Mutating a nanobody against a Pedobacter cold-shock protein

Target, a cold-shock protein from Pedobacter: MRTGTILSFNKLAGVGILKDLNNQTIRFHTENTKLLPLRGDVVSFDIGFVNRSLVATNLKVVTKSISANI

Starting nanobody: EVQLVESGGGLVQPGGSLRLSCAASGRTSSDFIEAWFRQAPGQEREFVAGIVVFVELTLYADSVRGRFTNSRDNSKNTLYLQMNSLRAEDTAVYYCAAANVFEDTDPGSVESYKYWGQGTLVTVSS

The two are predicted to dock like this:
């Protein structure tokens, strides 16, 4: 289990990016989640692969952002 | 800069099939959504199908779901639209488009796409 902060989420396309604790960006998709994460949310996640690309999987919101702007 | 070139349009009978290609070159990215739009005479451009490159997740307009298949050959940077069971209402100029999916992009909105091809005409007629 890892922790990161949501940078972007496209709910219509079901994909986003997050930043891990080492400031590395990681792509994710929501086919395996029911979450609608917002920019600034802190999430837990696992590492997976799609088409030899590293992605975040099994996202769960740990801390909601206090600034829920779009 | 990204360049998109469509090909494969033509005349086909109702019920027929046609495969469109969109060759991409330049600064392409796995962060893109790549999409097909179409425009019939007197109509606005409408979303047909999209694919998010890094995950190959496909999106379809309801009017084409089950008949059209959007796919991608990553080694050739080429987007395909396989069109089956074609109908007269599918007659349109088909456009390939691309945008970064992480930059406030609405997949179905023309305004979200930065890069466009010149279009290829598909005519479905007896």
């Amino acid at each position: 289990m890892r922790t990161g902060t949501i940078l972007s989420f496209n709910k219509l396309a079901g994909v986003g990016i997050l930043k891990d604790l080492n400031n590395q960006t990681i792509r994710f998709h929501t086919e395996n989640t029911k979450l609608l994460p917002l920019r600034g949310d802190v999430v837990s996640f696992d590492i997976g692969f799609v088409n030899r690309s590293l992605v975040a999987t099994n996202l769960k919101v740990v801390t909601k952002s206090i600034s829920a702007n779009i | 800069e990204v360049q998109l070139v469509e090909s494969g349009g033509g005349l086909v009978q109702p019920g027929g099939s046609l495969r469109l290609s969109c060759a991409a070159s330049g600064r392409t990215s796995s962060d893109f959504i790549e999409a097909w739009f179409r425009q019939a005479p007197g109509q606005e451009r409408e979303f047909v199908a999209g694919i998010v490159v890094f995950v190959e997740l496909t999106l379809y307009a309801d009017s084409v779901r089950g008949r059209f298949t959007n796919s991608r050959d990553n080694s050739k940077n080429t987007l395909y639209l396989q069109m089956n069971s074609l109908r007269a209402e599918d007659t349109a100029v088909y456009y390939c488009a691309a945008a970064n999916v992480f930059e406030d992009t609405d997949p179905g909105s023309v305004e979200s796409y930065k890069y466009w091809g010149q279009g290829t005409l598909v005519t479905v007629s007896s």

The site lay across the target's strands and adjoining loops, where hydrophobic Val15, Ile17, Val50 and Val55 sat among polar residues such as Asn10, Arg27 and His29. Numbering ran sequentially along each chain, not by an antibody scheme. All structures and binding outcomes here were computed predictions, not measurements.

In the starting binder, Asp31 of CDR1 formed a salt bridge with target Arg27. CDR2 placed Val52, Phe54 and Val55 against the strands. In CDR3, Val101 and Phe102 covered target Val15, Asp106 and Pro107 lay against target Leu12, and the backbone hydrogen-bonded to target Ser8 and Asn10. This design began as the running best.

The binder was altered by F54V, and its predicted grip on the target was greatly loosened. In CDR2, Phe54 had rested against target Val15, Arg27 and Val55. The candidate could not be placed reliably on the target, so its contacts were unknown. A short, branched valine plausibly lacked the reach of the ring.

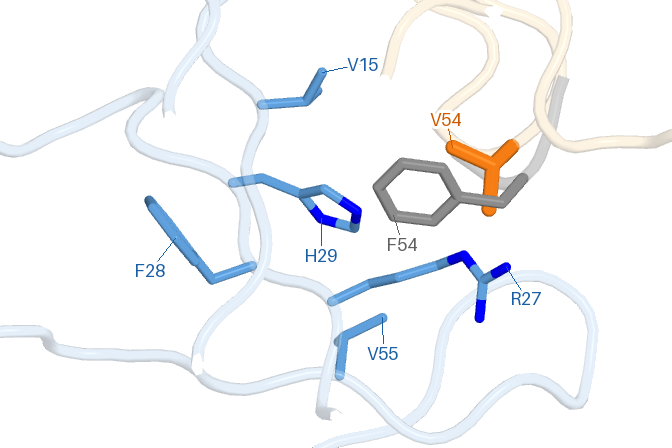
F54V is shown with target Val15, Arg27 and Val55, the old side chain in gray, the new one in orange and the target residues in blue. The close-ups each come from a single predicted structure, whose polar contacts are dashed; the description keeps to bonds found in a majority of the models.

The D31I+F54L+P107L candidate seemed, as modelled, to bind far less strongly than the running best. It removed the charge paired with target Arg27, the CDR2 ring and the CDR3 proline beside target Leu12 and Ala13. No dependable complex emerged, and with all three loops changed, no single mutation could be blamed.

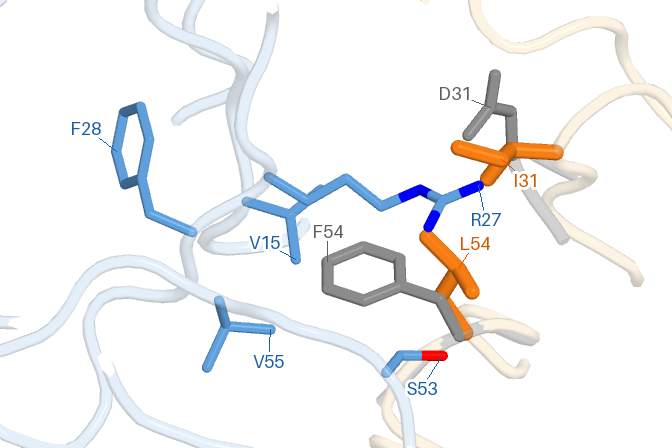
F54L and D31I are laid onto the earlier design's pose near target Val15, Arg27 and Val55.

The mutant F54L+F102R was classified by prediction as strongly affinity-reducing. Binder Phe102 had lain across target Val15, Gly16, Ile17 and Arg27. The candidate's position was uncertain, but an arginine there would have brought positive charge to a largely hydrophobic patch beside another arginine. That possible cost could not be separated from the change at binder position 54.

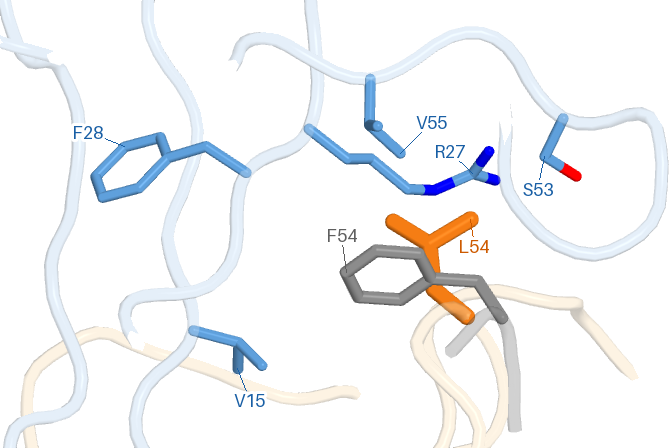
F54L is superimposed on the earlier design's pose beside target Val15, Arg27 and Val55.

When binding was assessed for F54Y, the candidate was predicted to bind about as strongly as the running best. Tyrosine kept the ring's contacts with target Val15, Arg27 and Val55, reached Val50 and hydrogen-bonded to the backbone of Phe28. Its own backbone bonded to target Asn51, and binder Leu57 met target His29. The added contacts brought no clear gain, perhaps because burying a hydroxyl costs its bonds to water. Phe54 was retained.

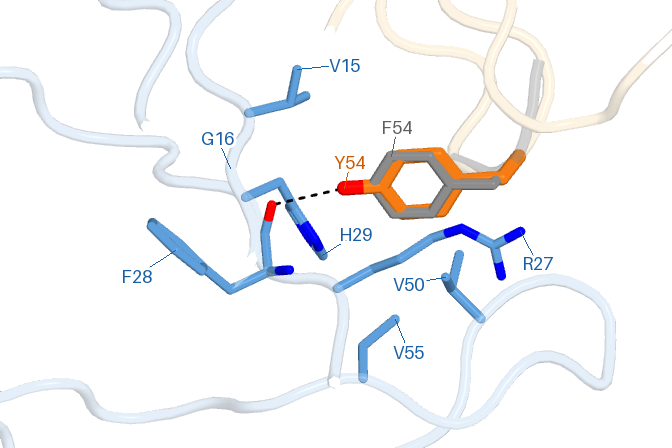
F54Y appears among target Val15, Arg27, Phe28, Val50 and Val55.

Altering the binder by F54D+F102H greatly loosened its modelled grip. Both phenylalanines that had touched target Val15 and Arg27 became polar, and no reliable binding geometry was found. Aspartate could in principle pair with arginine, but any such benefit apparently failed to offset the lost hydrophobic surface.

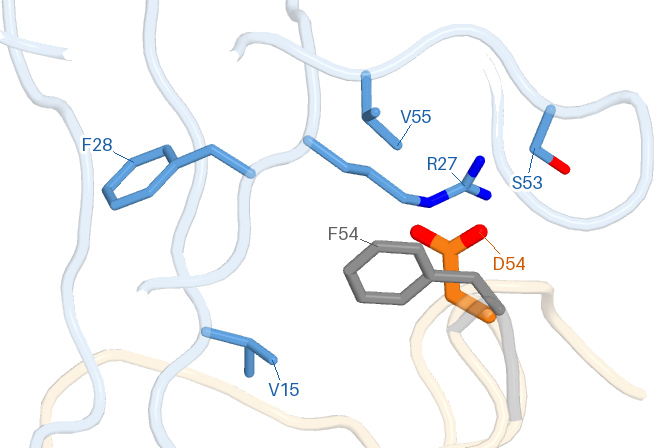
F54D is laid onto the earlier design's pose with target Val15, Arg27 and Val55.

It seemed from the prediction that F102E+D106I+P107K bound far more weakly than the running best. These CDR3 mutations put a carboxylate in place of the ring over target Val15 and Ile17, and replaced the residues lying against target Leu12. The complex was unresolved. Charges facing nonpolar surfaces were a plausible cause, though the mutations were not separated.

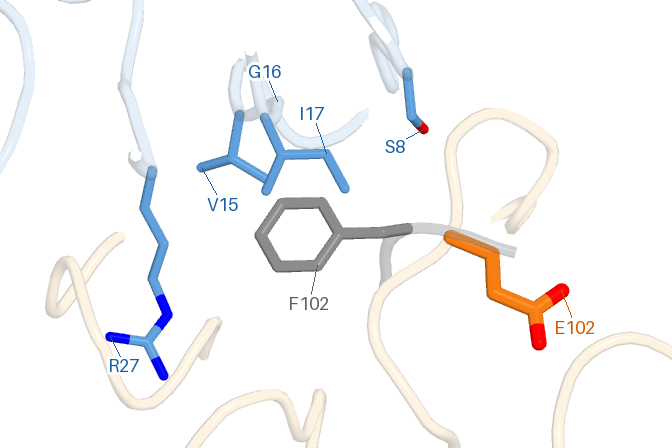
F102E is overlaid on the earlier design's pose near target Val15, Gly16, Ile17 and Arg27.

For the mutant S30Y+F54D+V55T, the computed classification was affinity-reducing. Binder Ser30 had only grazed target Arg27, whereas binder Val55 had sat against target His29 and Val50, next to the binder's Phe54. No trustworthy placement resulted. Making adjacent hydrophobic CDR2 residues polar may have been responsible, with the tyrosine's part unknown.

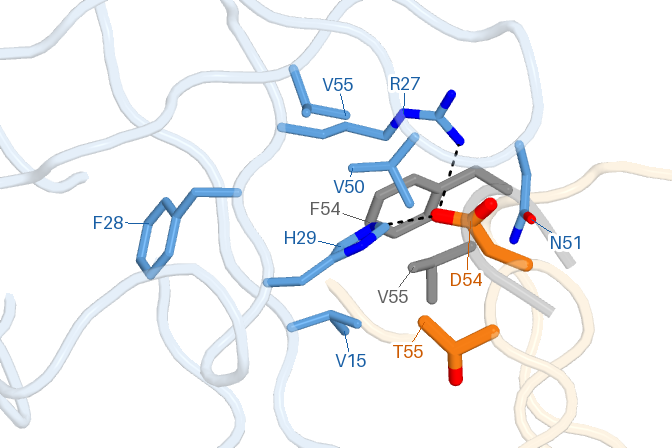
F54D and V55T are shown with target Val15, Arg27, His29 and Val50.

Binding was assessed for F54M, which was predicted to hold the target less strongly than the running best. Methionine is hydrophobic but flexible, and it may have filled the space by target Val15, Arg27 and Val55 less well than a flat ring. Its contacts could not be established. In the starting loop, hydrophobicity alone appeared insufficient.

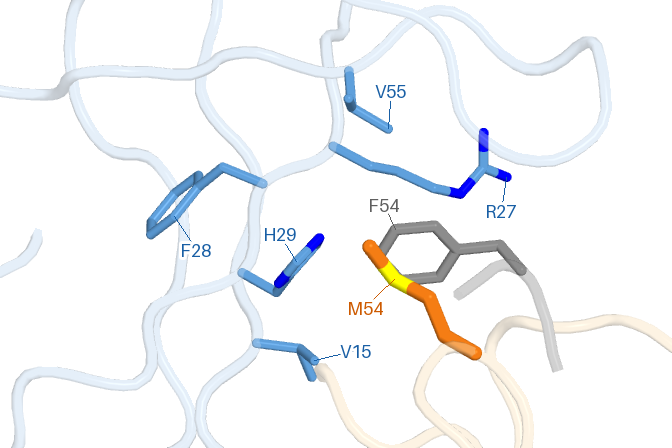
F54M is drawn beside target Val15, Arg27, Phe28 and Val55.

The binder was altered by F102L, which sharply weakened its predicted hold. The contacts with target Val15, Gly16, Ile17 and Arg27 gave way to an uncertain arrangement. This single mutation showed that even a hydrophobic replacement could be costly here. Target Gly16, having no side chain, probably left a shallow surface suited to the broad face of phenylalanine.

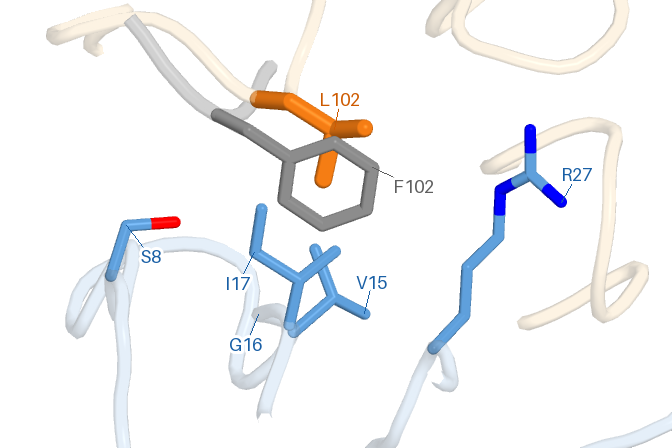
F102L appears with target Ser8, Val15, Gly16, Ile17 and Arg27.

The E56G+E111S+K114S candidate seemed, by computation, to bind about as strongly as the running best. Glu56 in CDR2 had only brushed target Asn51, as did the glycine, and CDR3 positions 111 and 114 made no lasting contact before or after. Binder Phe54 gained contact with target Phe28, while binder Phe102 lost its backbone bond to target Ser8. These peripheral charges appeared to matter little, and the starting design stayed in place.

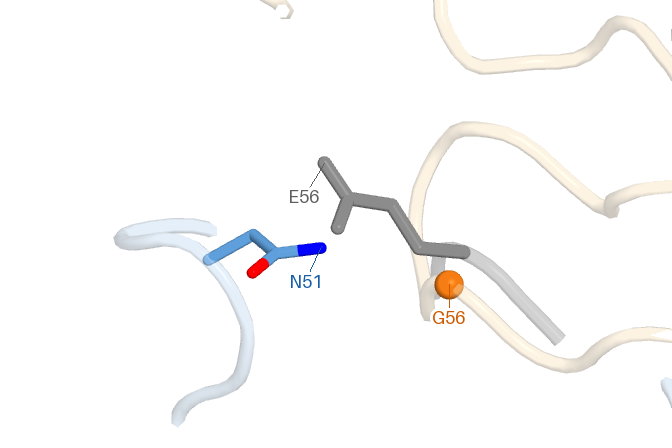
E56G is shown near target Asn51.

The mutant L57K+P107W was classed as affinity-reducing in the prediction. Leu57 in CDR2 had lightly touched target Ala13, and binder Pro107 had rested on target Leu12 and Ala13. The candidate had no well-defined placement. A bulky tryptophan in place of a rigid proline might have disturbed CDR3, but neither mutation was isolated.

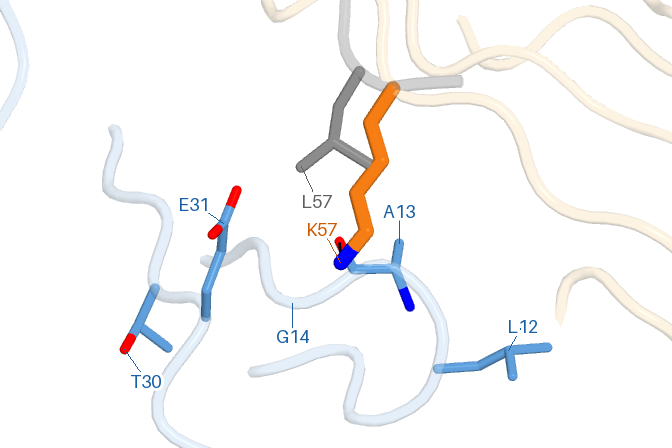
L57K is drawn with target Leu12, Ala13 and Glu31.

Assessed for binding, V55F+E56G was predicted to bind more strongly than the running best, and both mutations were carried forward. Binder Phe55 kept the valine's contacts with target His29 and Val50 and extended to target Val15, Arg27, Phe28 and Val55. Binder Phe54 left target Val15 and gained Val50 and Ser53, while binder Leu57 met target His29. Gly56 made no persistent contact. Fuller hydrophobic coverage was the likely explanation, although glycine's flexibility could have helped the loop adjust.

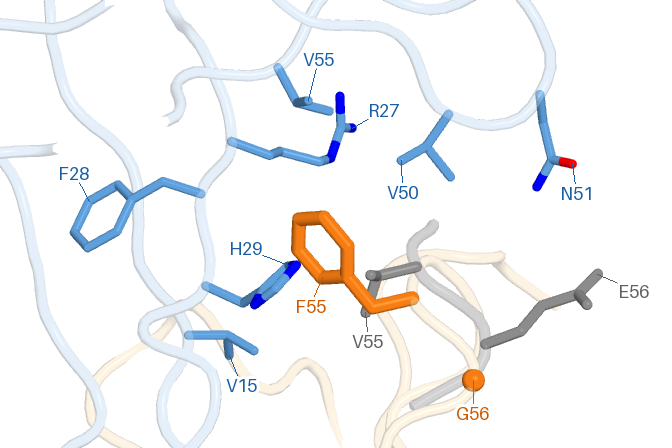
V55F and E56G are shown with target Val15, Arg27, Phe28, His29, Val50 and Asn51.

The binder was altered by S30P, and its predicted grip was tightened, making this the running best. Ser30 in CDR1 had by then no stable target contact, and proline only skimmed target Arg27. Binder Phe54 gained a backbone hydrogen bond to target Asn51. Direct contact explained little; proline may have stiffened the loop next to binder Asp31.

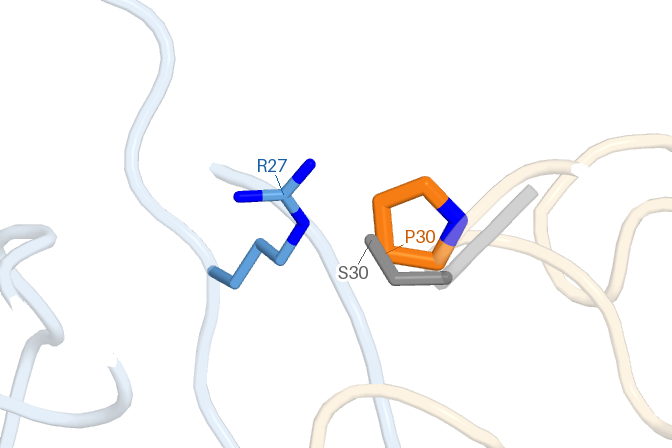
S30P appears beside target Arg27.

As modelled, V101M+F102Y seemed to bind far less strongly than the running best. Binder Val101 had fitted against target Asn10 and Val15, and the backbone of these CDR3 residues had bonded to target Asn10 and Ser8. No credible complex was obtained. Both replacements were larger, suggesting limited room, though either could have caused the loss.

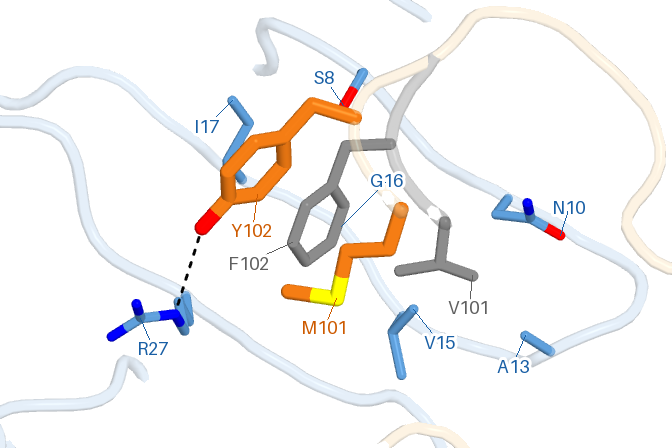
V101M and F102Y are drawn with target Ser8, Asn10, Val15, Ile17 and Arg27.

The mutant D31Y+T105G received a predicted classification of strongly affinity-reducing. Tyrosine could not replace the salt bridge from binder Asp31 to target Arg27. Binder Thr105 had bonded to target Asn10 through its backbone, which glycine could also do, but glycine might have slackened CDR3. With the candidate's placement uncertain, both explanations remained open.

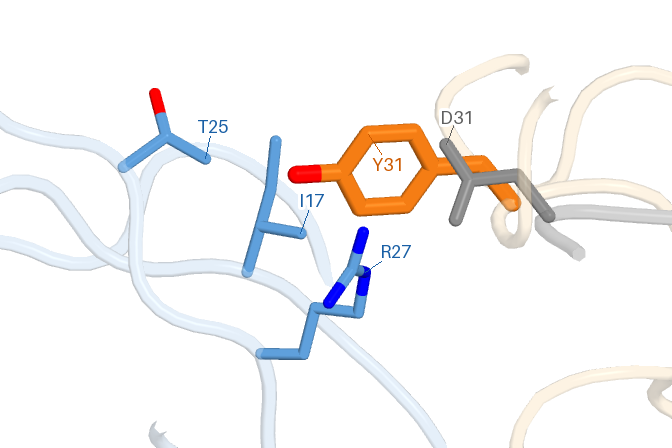
D31Y is shown with target Ile17, Thr25 and Arg27.

When F54L+F55I+L57K was assessed, it was predicted to bind more strongly than the running best, which it replaced. Binder Lys57 gave up the leucine's contact with target His29, lay against target Glu31 in a salt bridge and hydrogen-bonded to the backbone of target Leu12. Leu54 retained target Arg27, Val50 and Val55 and the backbone bond to Asn51, while Ile55 touched target Val15, His29, Glu31 and Val50. Binder Val52 took over from Leu59 against target Ala13.

The new polar bonds plausibly added to packing that the smaller side chains largely preserved. F54L and L57K had each appeared in candidates predicted to be weaker, so those combinations had been poor guides to their value in this setting.

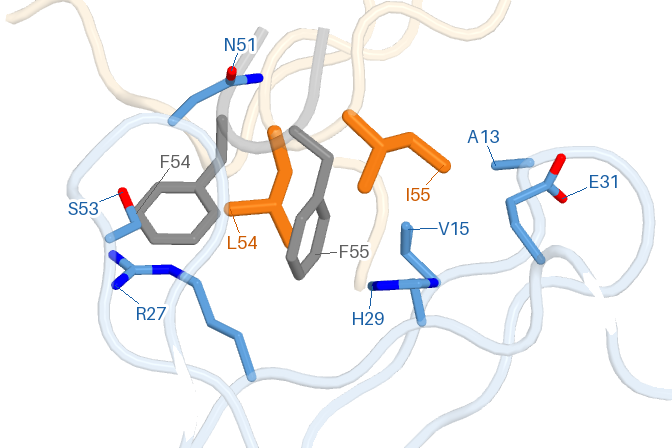
F54L and F55I appear among target Val15, Arg27, His29, Glu31 and Asn51.

Altering the binder by I55L loosened its predicted grip, and Ile55 was kept. Leucine touched the same target residues, Val15, His29, Glu31 and Val50, so the contacts did not explain the loss. Isoleucine branches closer to the backbone and may simply have fitted this version of CDR2 better.

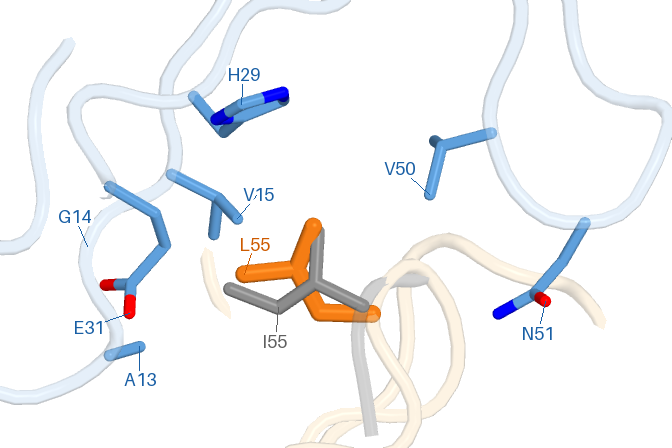
I55L is drawn with target Val15, His29, Glu31 and Val50.

The T105V+P107A candidate seemed, in the prediction, to bind far more weakly than the running best. Binder Val105 preserved the backbone bond to target Asn10, but Ala107 scarcely reached target Leu12, where proline had rested. Binder Leu59 now met that leucine, while Ile55 and Lys57 lost their contacts with target Glu31, including the salt bridge. The CDR3 changes therefore appeared to unsettle CDR2 as well, though neither could be singled out.

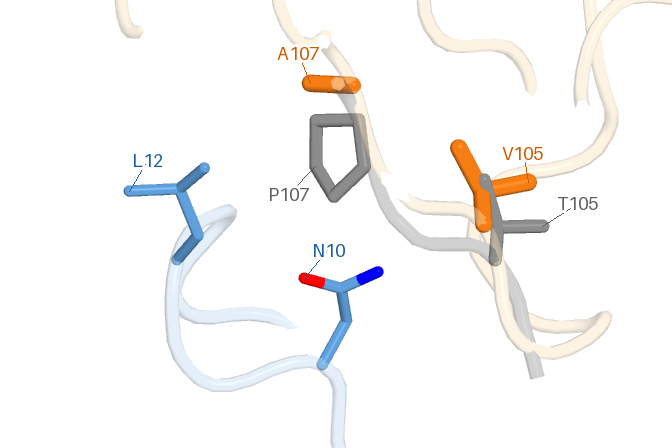
T105V and P107A are shown beside target Asn10 and Leu12.

The best design overall carried S30P+F54L+V55I+E56G+L57K relative to the start. It was predicted to bind far more strongly than the starting nanobody, with a confidently modelled interface.

Final nanobody: EVQLVESGGGLVQPGGSLRLSCAASGRTSPDFIEAWFRQAPGQEREFVAGIVVLIGKTLYADSVRGRFTNSRDNSKNTLYLQMNSLRAEDTAVYYCAAANVFEDTDPGSVESYKYWGQGTLVTVSS

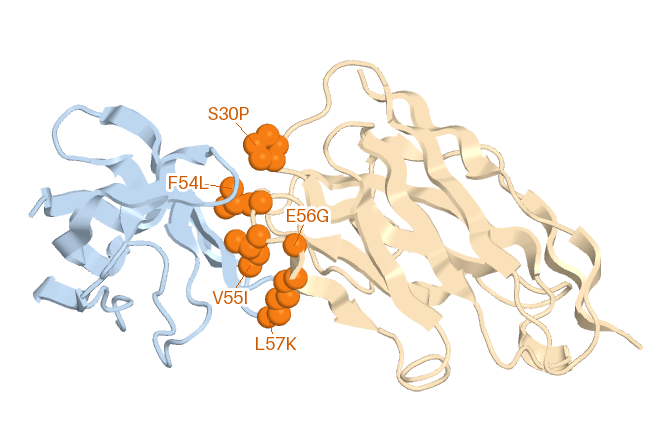
The whole final complex is shown with the target in pale blue, the binder in pale orange and the side chains that differ from the start as orange spheres.

The predictions favored a binder that covered the hydrophobic surface around target Val15, Ile17 and Val50 and paired with the nearby charges. In CDR3, that meant Phe102 over target Gly16 and Ile17, compact Val101 and Thr105 with their backbones bonded to target Asn10, and Pro107 against target Leu12. In CDR2, it meant hydrophobic side chains at positions 52, 54 and 55, with shapes matched to their neighbors: an aromatic residue served best at 54 in the starting loop, whereas Leu54 and Ile55 served alongside Gly56 and Lys57. An acid at binder position 31 complemented target Arg27, a lysine at 57 complemented target Glu31, and proline was favored at binder position 30.

The predictions disfavored replacing binder Phe102, even with leucine, and exchanging Ile55 for leucine. Combinations that put aspartate at binder position 54 or replaced Asp31, Val101, Thr105 or Pro107 also fared poorly, although the cost of each of those mutations alone was not established.